Biochemist: The target is the putative carnobacteriocin-B2 immunity protein from Carnobacterium maltaromaticum: MDIKSQTLYLNLSEAYKDPEVKANEFLSKLVVQCAGKLTASNSENSYIEVISLLSRGISSYYLSHKRIIPSSMLTIYTQIQKDIKNGNIDTEKLRKYEIAKGLMSVPYIYF

The starting binder is a nanobody, numbered sequentially rather than by antibody convention: EVQLVESGGGVVQPGGSLRLSCVASRITISDNDMAWYRQTPGNQRDWLATIMDEDTTMYADSVKGRFTVSRDNAKNTVYLQMNSLRPEDTALYYCRDLRYEYWGQGTLVTVSS

Co-folded model of the target and the binder:
Amino acid sequence: MDIKSQTLYLNLSEAYKDPEVKANEFLSKLVVQCAGKLTASNSENSYIEVISLLSRGISSYYLSHKRIIPSSMLTIYTQIQKDIKNGNIDTEKLRKYEIAKGLMSVPYIYF
Amino acid sequence: EVQLVESGGGVVQPGGSLRLSCVASRITISDNDMAWYRQTPGNQRDWLATIMDEDTTMYADSVKGRFTVSRDNAKNTVYLQMNSLRPEDTALYYCRDLRYEYWGQGTLVTVSS
């Protein structure tokens, strides 16, 4: 895996071990699904799918749970946003993926 | 060079069980995340299960409750116990050490009446 994928996998692995995440069915399923998809292929398309699922799932959870989220999930969200800001993610591929899936835009979350 | 050799595949009837083995050489598996995958012709590899440090396990929804990943560090071996097999479980099965991008040749599982 490239460096961004290795970092994301390590953060997903730590999130899976987090008791607050384990206690939450939505978050634990999100982490498991994304960890599996991320490690099944080294393609940029798989990475794009994973960061879309994580960004949307974490944002949705945060907004629907009184703006509270486990710190391990915040670490994941922050890393993804940092990678977007630094140009480490093909944002045009991300946009095309989300349009193809019929996904609406989600607002950026400031933590 | 790292080698991972999958074995234990074969032909089994629906509802049957198989235990796959993955023997590692030139690496020690005890401290690394190890995972199982399967692939059908013309499709991407599907992730099935991961075993992490402290024997923490994750499973894909499609196999949760039917498949169990385990390891024996003394034998440097990872196992996949597959129960309640279905025709859609027919595939080539691979193990992987998640530090490396090596893919072995896999072991074939055929679920057919």
């Amino acid at each position: 895996m490239d460096i961004k994928s290795q970092t994301l996998y390590l953060n997903l692995s730590e999130a899976y071990k987090d008791p607050e995440v384990k206690a939450n069915e939505f978050l634990s399923k999100l982490v498991v699904q994304c960890a599996g998809k991320l490690t099944a292929s080294n393609s940029e398309n798989s990475y794009i799918e994973v960061i879309s699922l994580l960004s949307r799932g974490i944002s949705s959870y945060y907004l629907s749970h009184k703006r509270i989220i486990p710190s391990s999930m915040l670490t994941i969200y922050t890393q993804i946003q940092k990678d977007i800001k630094n140009g480490n993610i093909d944002t045009e591929k991300l946009r095309k993926y989300e349009i193809a899936k019929g996904l609406m835009s989600v607002p950026y979350i400031y933590f | 060079e790292v080698q991972l050799v999958e074995s234990g595949g074969g032909v089994v009837q629906p509802g049957g069980s198989l235990r796959l083995s993955c023997v590692a050489s030139r690496i020690t598996i005890s401290d690394n995340d190890m995972a199982w995958y399967r692939q059908t012709p013309g499709n991407q590899r599907d992730w099935l299960a991961t075993i992490m440090d402290e024997d923490t396990t994750m499973y894909a929804d499609s196999v949760k409750g039917r498949f169990t990943v385990s390891r024996d560090n003394a034998k440097n071996t990872v196992y996949l116990q597959m129960n309640s097999l279905r025709p859609e479980d027919t595939a080539l099965y691979y193990c992987r050490d998640l530090r490396y991008e090596y893919w072995g040749q896999g072991t074939l599982v055929t679920v057919s009446s």

How does it sit?

Structural biologist: Against a mostly helical surface. Its CDR2 gathers around target Tyr16, while framework Trp47 covers target Val32 and Gly36, and framework Tyr37 hydrogen-bonds to target Thr39. CDR1 meets target Tyr9, and CDR3 reaches the target's N-terminus. All structures and binding effects here come from computation, not experiment. Each step edits the template, the best nanobody so far.

Biochemist: What does Asp33→Glu + Thr57→Ile + Arg96→Gln do?

Structural biologist: In CDR1, Asp33 hydrogen-bonds to and lies against target Tyr9. The backbone of Thr57, in CDR2, bonds to target Tyr16, and Arg96, in CDR3, to the target backbone at Thr39. The step is predicted to be deleterious, so the template stays. No reliable pose emerges; perhaps Glu overshoots or Gln falls short.

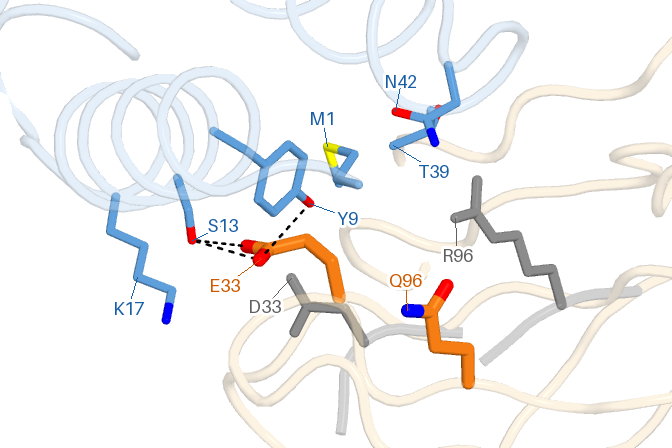
Asp33→Glu and Arg96→Gln near target Tyr9 and Thr39, with old side chains gray, new ones orange and target residues blue. The close-ups each come from a single predicted structure, whose polar contacts are dashed; only those that persist from model to model count as bonds in the text.

Biochemist: And Asp33→Tyr + Thr57→Ser + Arg96→Pro?

Structural biologist: The same hydrogen bonds are at stake. This comes out far behind in the prediction, with its placement uncertain. Tyr may crowd the site, and Pro cannot donate a hydrogen bond.

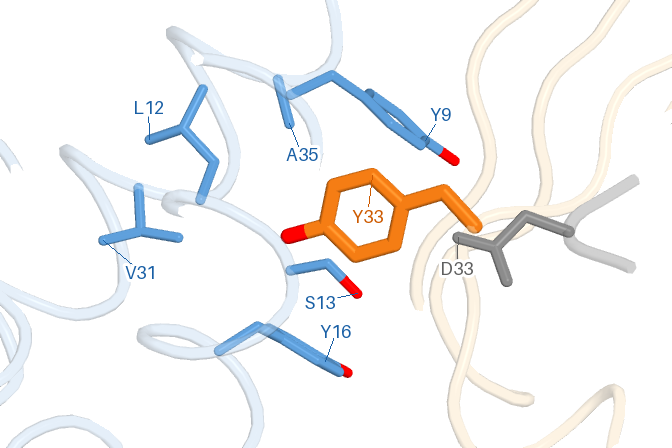
Asp33→Tyr near target Tyr9 and Ser13.

Biochemist: What about Thr56→Tyr + Arg96→Gln + Glu101→Met?

Structural biologist: Besides Arg96's bond, this involves CDR2's Thr56, resting on target Tyr16, and CDR3's Glu101, bonded to target Asn42 and the Met1 backbone. The predicted effect is deleterious. The pose is unclear, though losing polar links from CDR3 is a plausible cause.

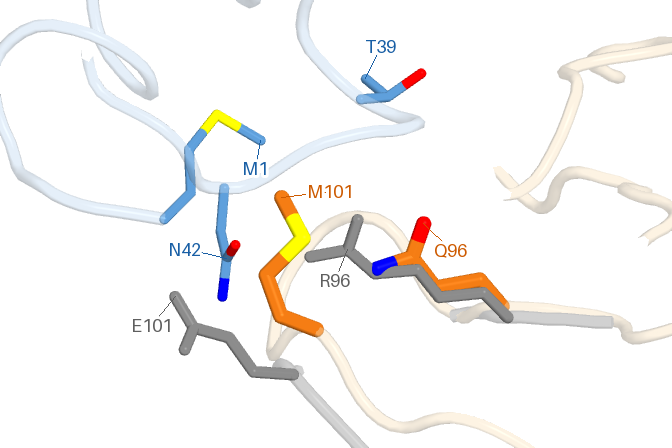
Glu101→Met and Arg96→Gln near target Met1, Thr39 and Asn42.

Biochemist: How does Met52→Leu + Thr56→Ser + Glu101→Gly fare?

Structural biologist: Met52, in CDR2, joins Thr56 against target Tyr16, while Glu101 holds target Met1 and Asn42. The variant falls behind in the prediction. It has no dependable pose, but Gly leaves no side chain for Glu's bonds.

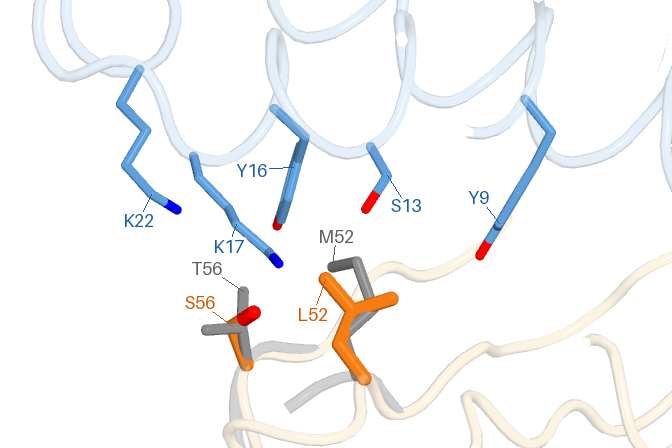
Met52→Leu and Thr56→Ser on the template's pose, near target Tyr16 and Lys22.

Biochemist: And Asp31→Lys + Glu54→Asp?

Structural biologist: Neither Asp31 in CDR1 nor Glu54 in CDR2 touches the target consistently. The pair is predicted to be beneficial and enters the template. Asp54 forms a salt bridge with target Lys17, Met52 shifts from target Tyr16 to Ser13, and Lys31 makes no lasting contact. The shorter acid may position its charge better, though neither edit is tested alone.

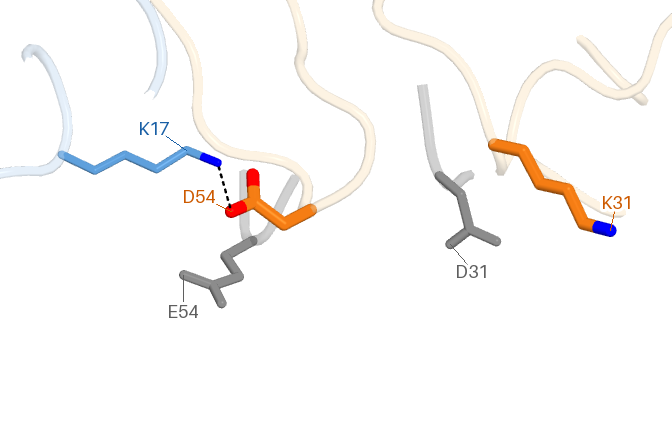
Glu54→Asp and Asp31→Lys, with target Lys17.

Biochemist: What happens with Met52→Leu + Thr56→Ser + Glu101→Gln?

Structural biologist: Met52 now lies on target Ser13, Thr56 on Tyr16, and Glu101 still bonds to Met1 and Asn42. This comes out far ahead in the prediction and becomes the template. Leu52 spans target Ser13, Tyr16 and Lys17; Ser56 keeps Tyr16 and hydrogen-bonds to target Lys22; Gln101 only grazes target Met1 and Gln6. Binder Asp53 takes over the Lys17 salt bridge, with Asp54 alongside, and Asp33 adds a bond to Ser13.

A better-seated CDR2 probably helps. Yet Leu52 and Ser56 lost earlier beside Gly101, so their value seems to depend on position 101, the Lys31 and Asp54 background, or both.

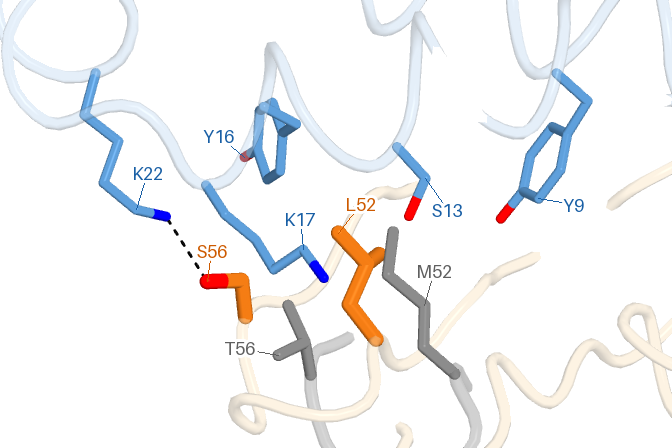
Met52→Leu and Thr56→Ser among target Ser13, Tyr16, Lys17 and Lys22.

Biochemist: What of Leu52→Pro + Asp53→Thr + Arg99→Gln?

Structural biologist: Leu52 and Asp53 both engage target Lys17, Leu52 also covering Ser13 and Tyr16; Arg99 in CDR3 has no regular partner. The prediction is strongly deleterious, and the template stands. No pose is trustworthy, but Thr cannot form the salt bridge and Pro may distort the loop.

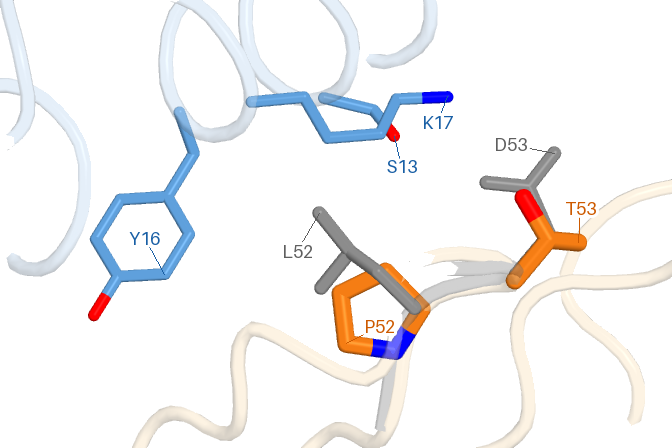
Leu52→Pro and Asp53→Thr on the template's pose, near target Ser13, Tyr16 and Lys17.

Biochemist: And Asp33→Tyr + Thr50→Tyr + Met58→Phe?

Structural biologist: Asp33 bonds to target Tyr9 and Ser13. In CDR2, Thr50 brushes Tyr9 and Met58 nestles against target Tyr16, Val32 and Ala35. The prediction puts this far behind. Docking is uncertain; three rigid rings may be too bulky here.

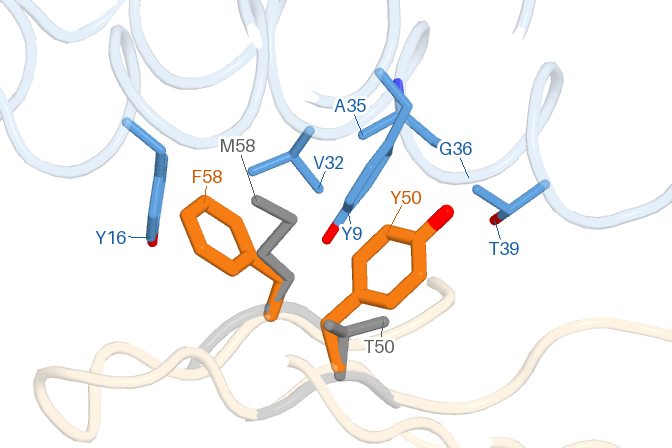
Met58→Phe and Thr50→Tyr on the template's pose, near target Tyr9, Tyr16 and Val32.

Biochemist: How about Thr50→Tyr + Arg96→Trp + Leu98→Thr?

Structural biologist: Thr50 skims target Tyr9, Arg96 bonds to the Thr39 backbone, and CDR3's Leu98 leans on both target residues. A strongly deleterious effect is predicted, without a convincing pose. Thr offers less hydrophobic surface than Leu, and the rings may clash.

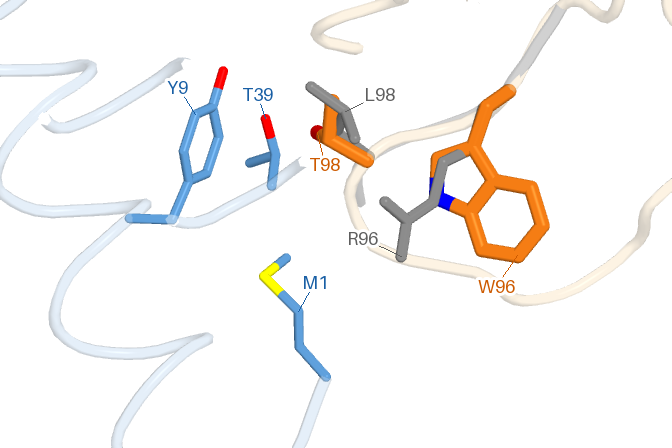
Leu98→Thr and Arg96→Trp on the template's pose, near target Tyr9 and Thr39.

Biochemist: What does Asp33→Glu + Leu52→Glu + Tyr59→Arg give?

Structural biologist: Asp33 and Leu52 together cover target Tyr9, Ser13, Tyr16 and Lys17, while CDR2's Tyr59 hardly reaches target Val32. This lands far behind in the prediction. The pose is unresolved, but burying a charge in Leu's place could be costly.

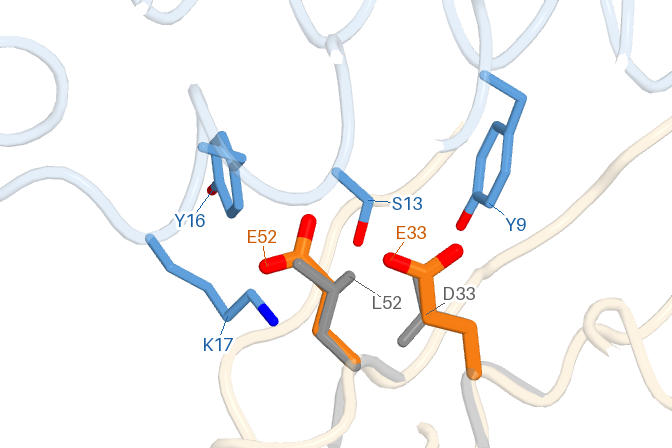
Leu52→Glu and Asp33→Glu on the template's pose, near target Tyr9, Tyr16 and Lys17.

Biochemist: And Thr57→Tyr + Arg99→Ile?

Structural biologist: Thr57 meets target Tyr16 through its backbone, and Arg99 remains unpartnered. The pair is predicted to be strongly deleterious. Tyr57 keeps the backbone bond, Ile99's backbone bonds to target Gln6, and Gln101 engages target Met1. However, Ser56 loses target Tyr16 and Lys22, which may outweigh those gains.

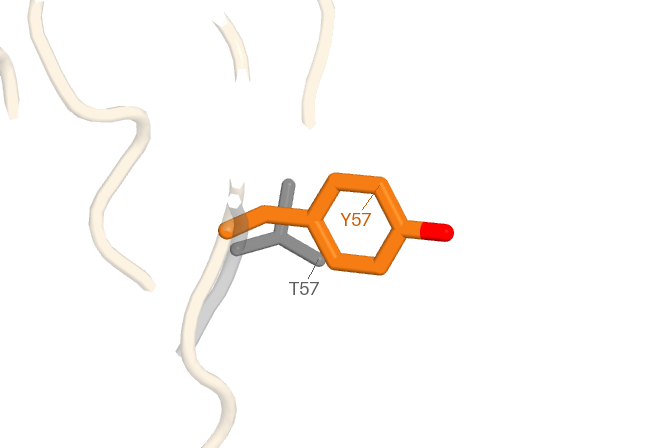
Thr57→Tyr, with no target residue close enough to draw.

Biochemist: What about Asp53→Glu + Ser56→Arg + Thr57→Val?

Structural biologist: Asp53 pairs with target Lys17, Ser56 touches Tyr16 and Lys22, and Thr57 bonds to Tyr16. In the prediction, the variant trails far behind. Its placement is unreliable, though Arg56 would bring positive charge near the target's lysines.

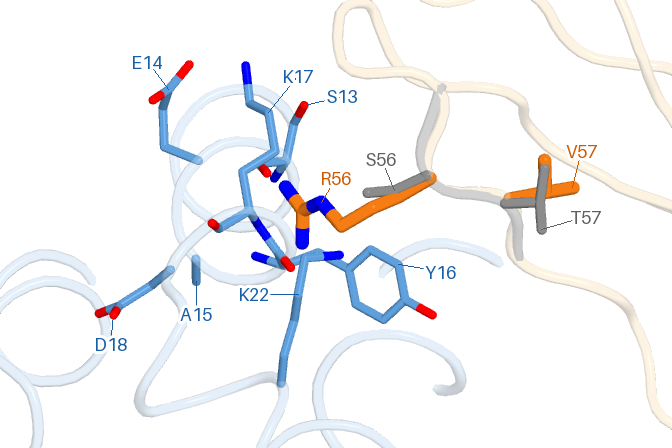
Ser56→Arg and Thr57→Val on the template's pose, near target Tyr16, Lys17 and Lys22.

Biochemist: And Asp33→Asn + Ser56→Arg + Thr57→Arg?

Structural biologist: These residues supply hydrogen bonds to target Tyr9 and Ser13, Lys22, and Tyr16, respectively. The predicted result is strongly deleterious, with no settled pose. Arg56 is again suspect, though Asn33 also removes a charge.

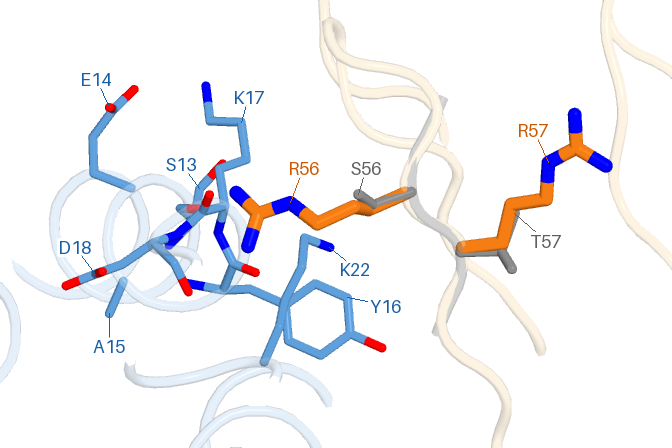
Ser56→Arg and Thr57→Arg on the template's pose, near target Tyr16, Lys17 and Lys22.

Biochemist: How does Thr57→Lys + Tyr59→Arg + Tyr100→Leu do?

Structural biologist: Thr57 has its backbone bond to target Tyr16, Tyr59 grazes Val32, and CDR3's Tyr100 has no steady partner. This comes out ahead in the prediction and is the new template. The edited positions keep the same contacts, but binder Arg99 now rests on target Leu10 and forms a salt bridge with Glu14, and Tyr37 lies against target Ala40. The benefit looks indirect, perhaps through a repositioned CDR3.

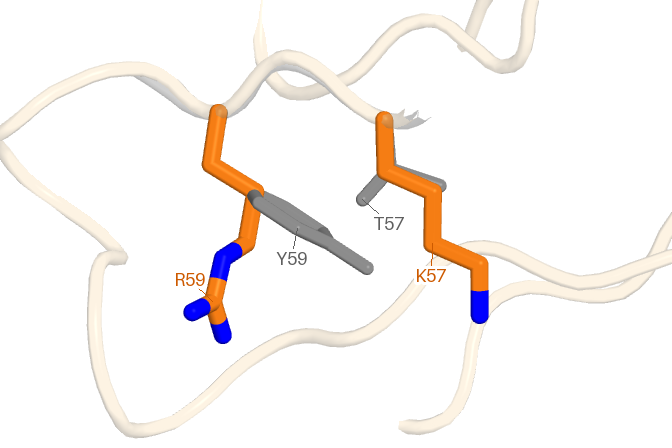
Thr57→Lys and Tyr59→Arg, with no target residue near enough to show.

Biochemist: What about Ser56→Thr + Gln101→Gly?

Structural biologist: Ser56 contacts target Tyr16 and Lys22; Gln101 now lies on target Met1 and bonds to its backbone. The prediction is strongly deleterious, so neither edit is kept. Thr56 retains Tyr16 but loses Lys22, and Gly101 disengages. Leu52 and Lys57 lose Tyr16 and Arg99 loses a backbone bond to target Gln6, although Arg96 gains one with target Asn42. Both loops appear to loosen.

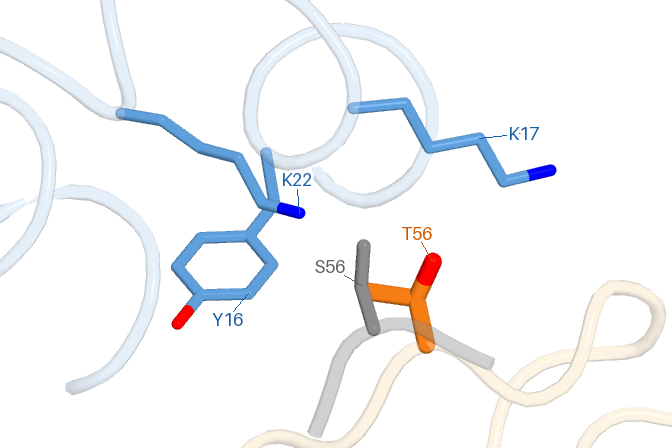
Ser56→Thr near target Tyr16, Lys17 and Lys22.

Biochemist: And Asp33→Leu + Met58→Ile + Arg96→Ile?

Structural biologist: Asp33 bonds to target Tyr9 and Ser13, Met58 sits against Tyr16, Val32 and Ala35, and Arg96 bonds to Thr39. This comes out far behind in the prediction, with no credible pose. Aliphatic side chains cannot replace those hydrogen bonds, and branched Ile may fit less well than flexible Met.

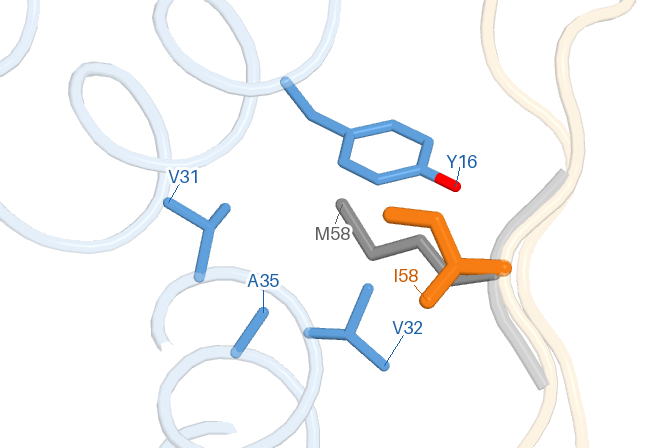
Met58→Ile on the template's pose, near target Tyr16, Val32 and Ala35.

Biochemist: Which design is best overall?

Structural biologist: The template carrying Asp31→Lys + Met52→Leu + Glu54→Asp + Thr56→Ser + Thr57→Lys + Tyr59→Arg + Tyr100→Leu + Glu101→Gln. It is far ahead of the start in the prediction, with a confidently modelled interface: EVQLVESGGGVVQPGGSLRLSCVASRITISKNDMAWYRQTPGNQRDWLATILDDDSKMRADSVKGRFTVSRDNAKNTVYLQMNSLRPEDTALYYCRDLRLQYWGQGTLVTVSS

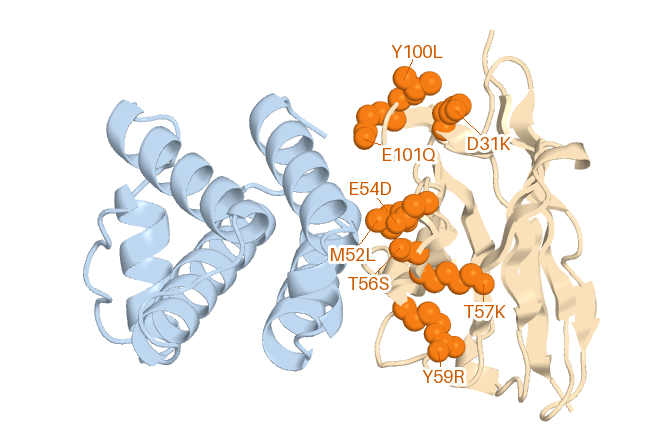
The final complex, target pale blue and binder pale orange, with changed side chains as orange spheres.

Biochemist: So what does this target want from a binder?

Structural biologist: The predictions favor hydrophobic cover edged with polar partners. Binder Leu52 and Met58 cover target Tyr16, Trp47 covers Val32 and Gly36, and Leu98 covers Tyr9 and Thr39. Target Lys17 suits an acid, Asp53, and Lys22 a small hydroxyl, Ser56. Binder Asp33 bonds to target Tyr9 and Ser13, Tyr37 and Arg96 to Thr39, and Gln101 to Met1, while Arg99 pairs with Glu14. Position 57 binds through its backbone, yet its side chain may still matter.

Since edits come in groups, individual blame is tentative. Still, the predictions argue against replacing Asp33 or Arg96, rings at 50 or 58, Pro or Glu at 52, bulk or positive charge at 56, and Gly at 101.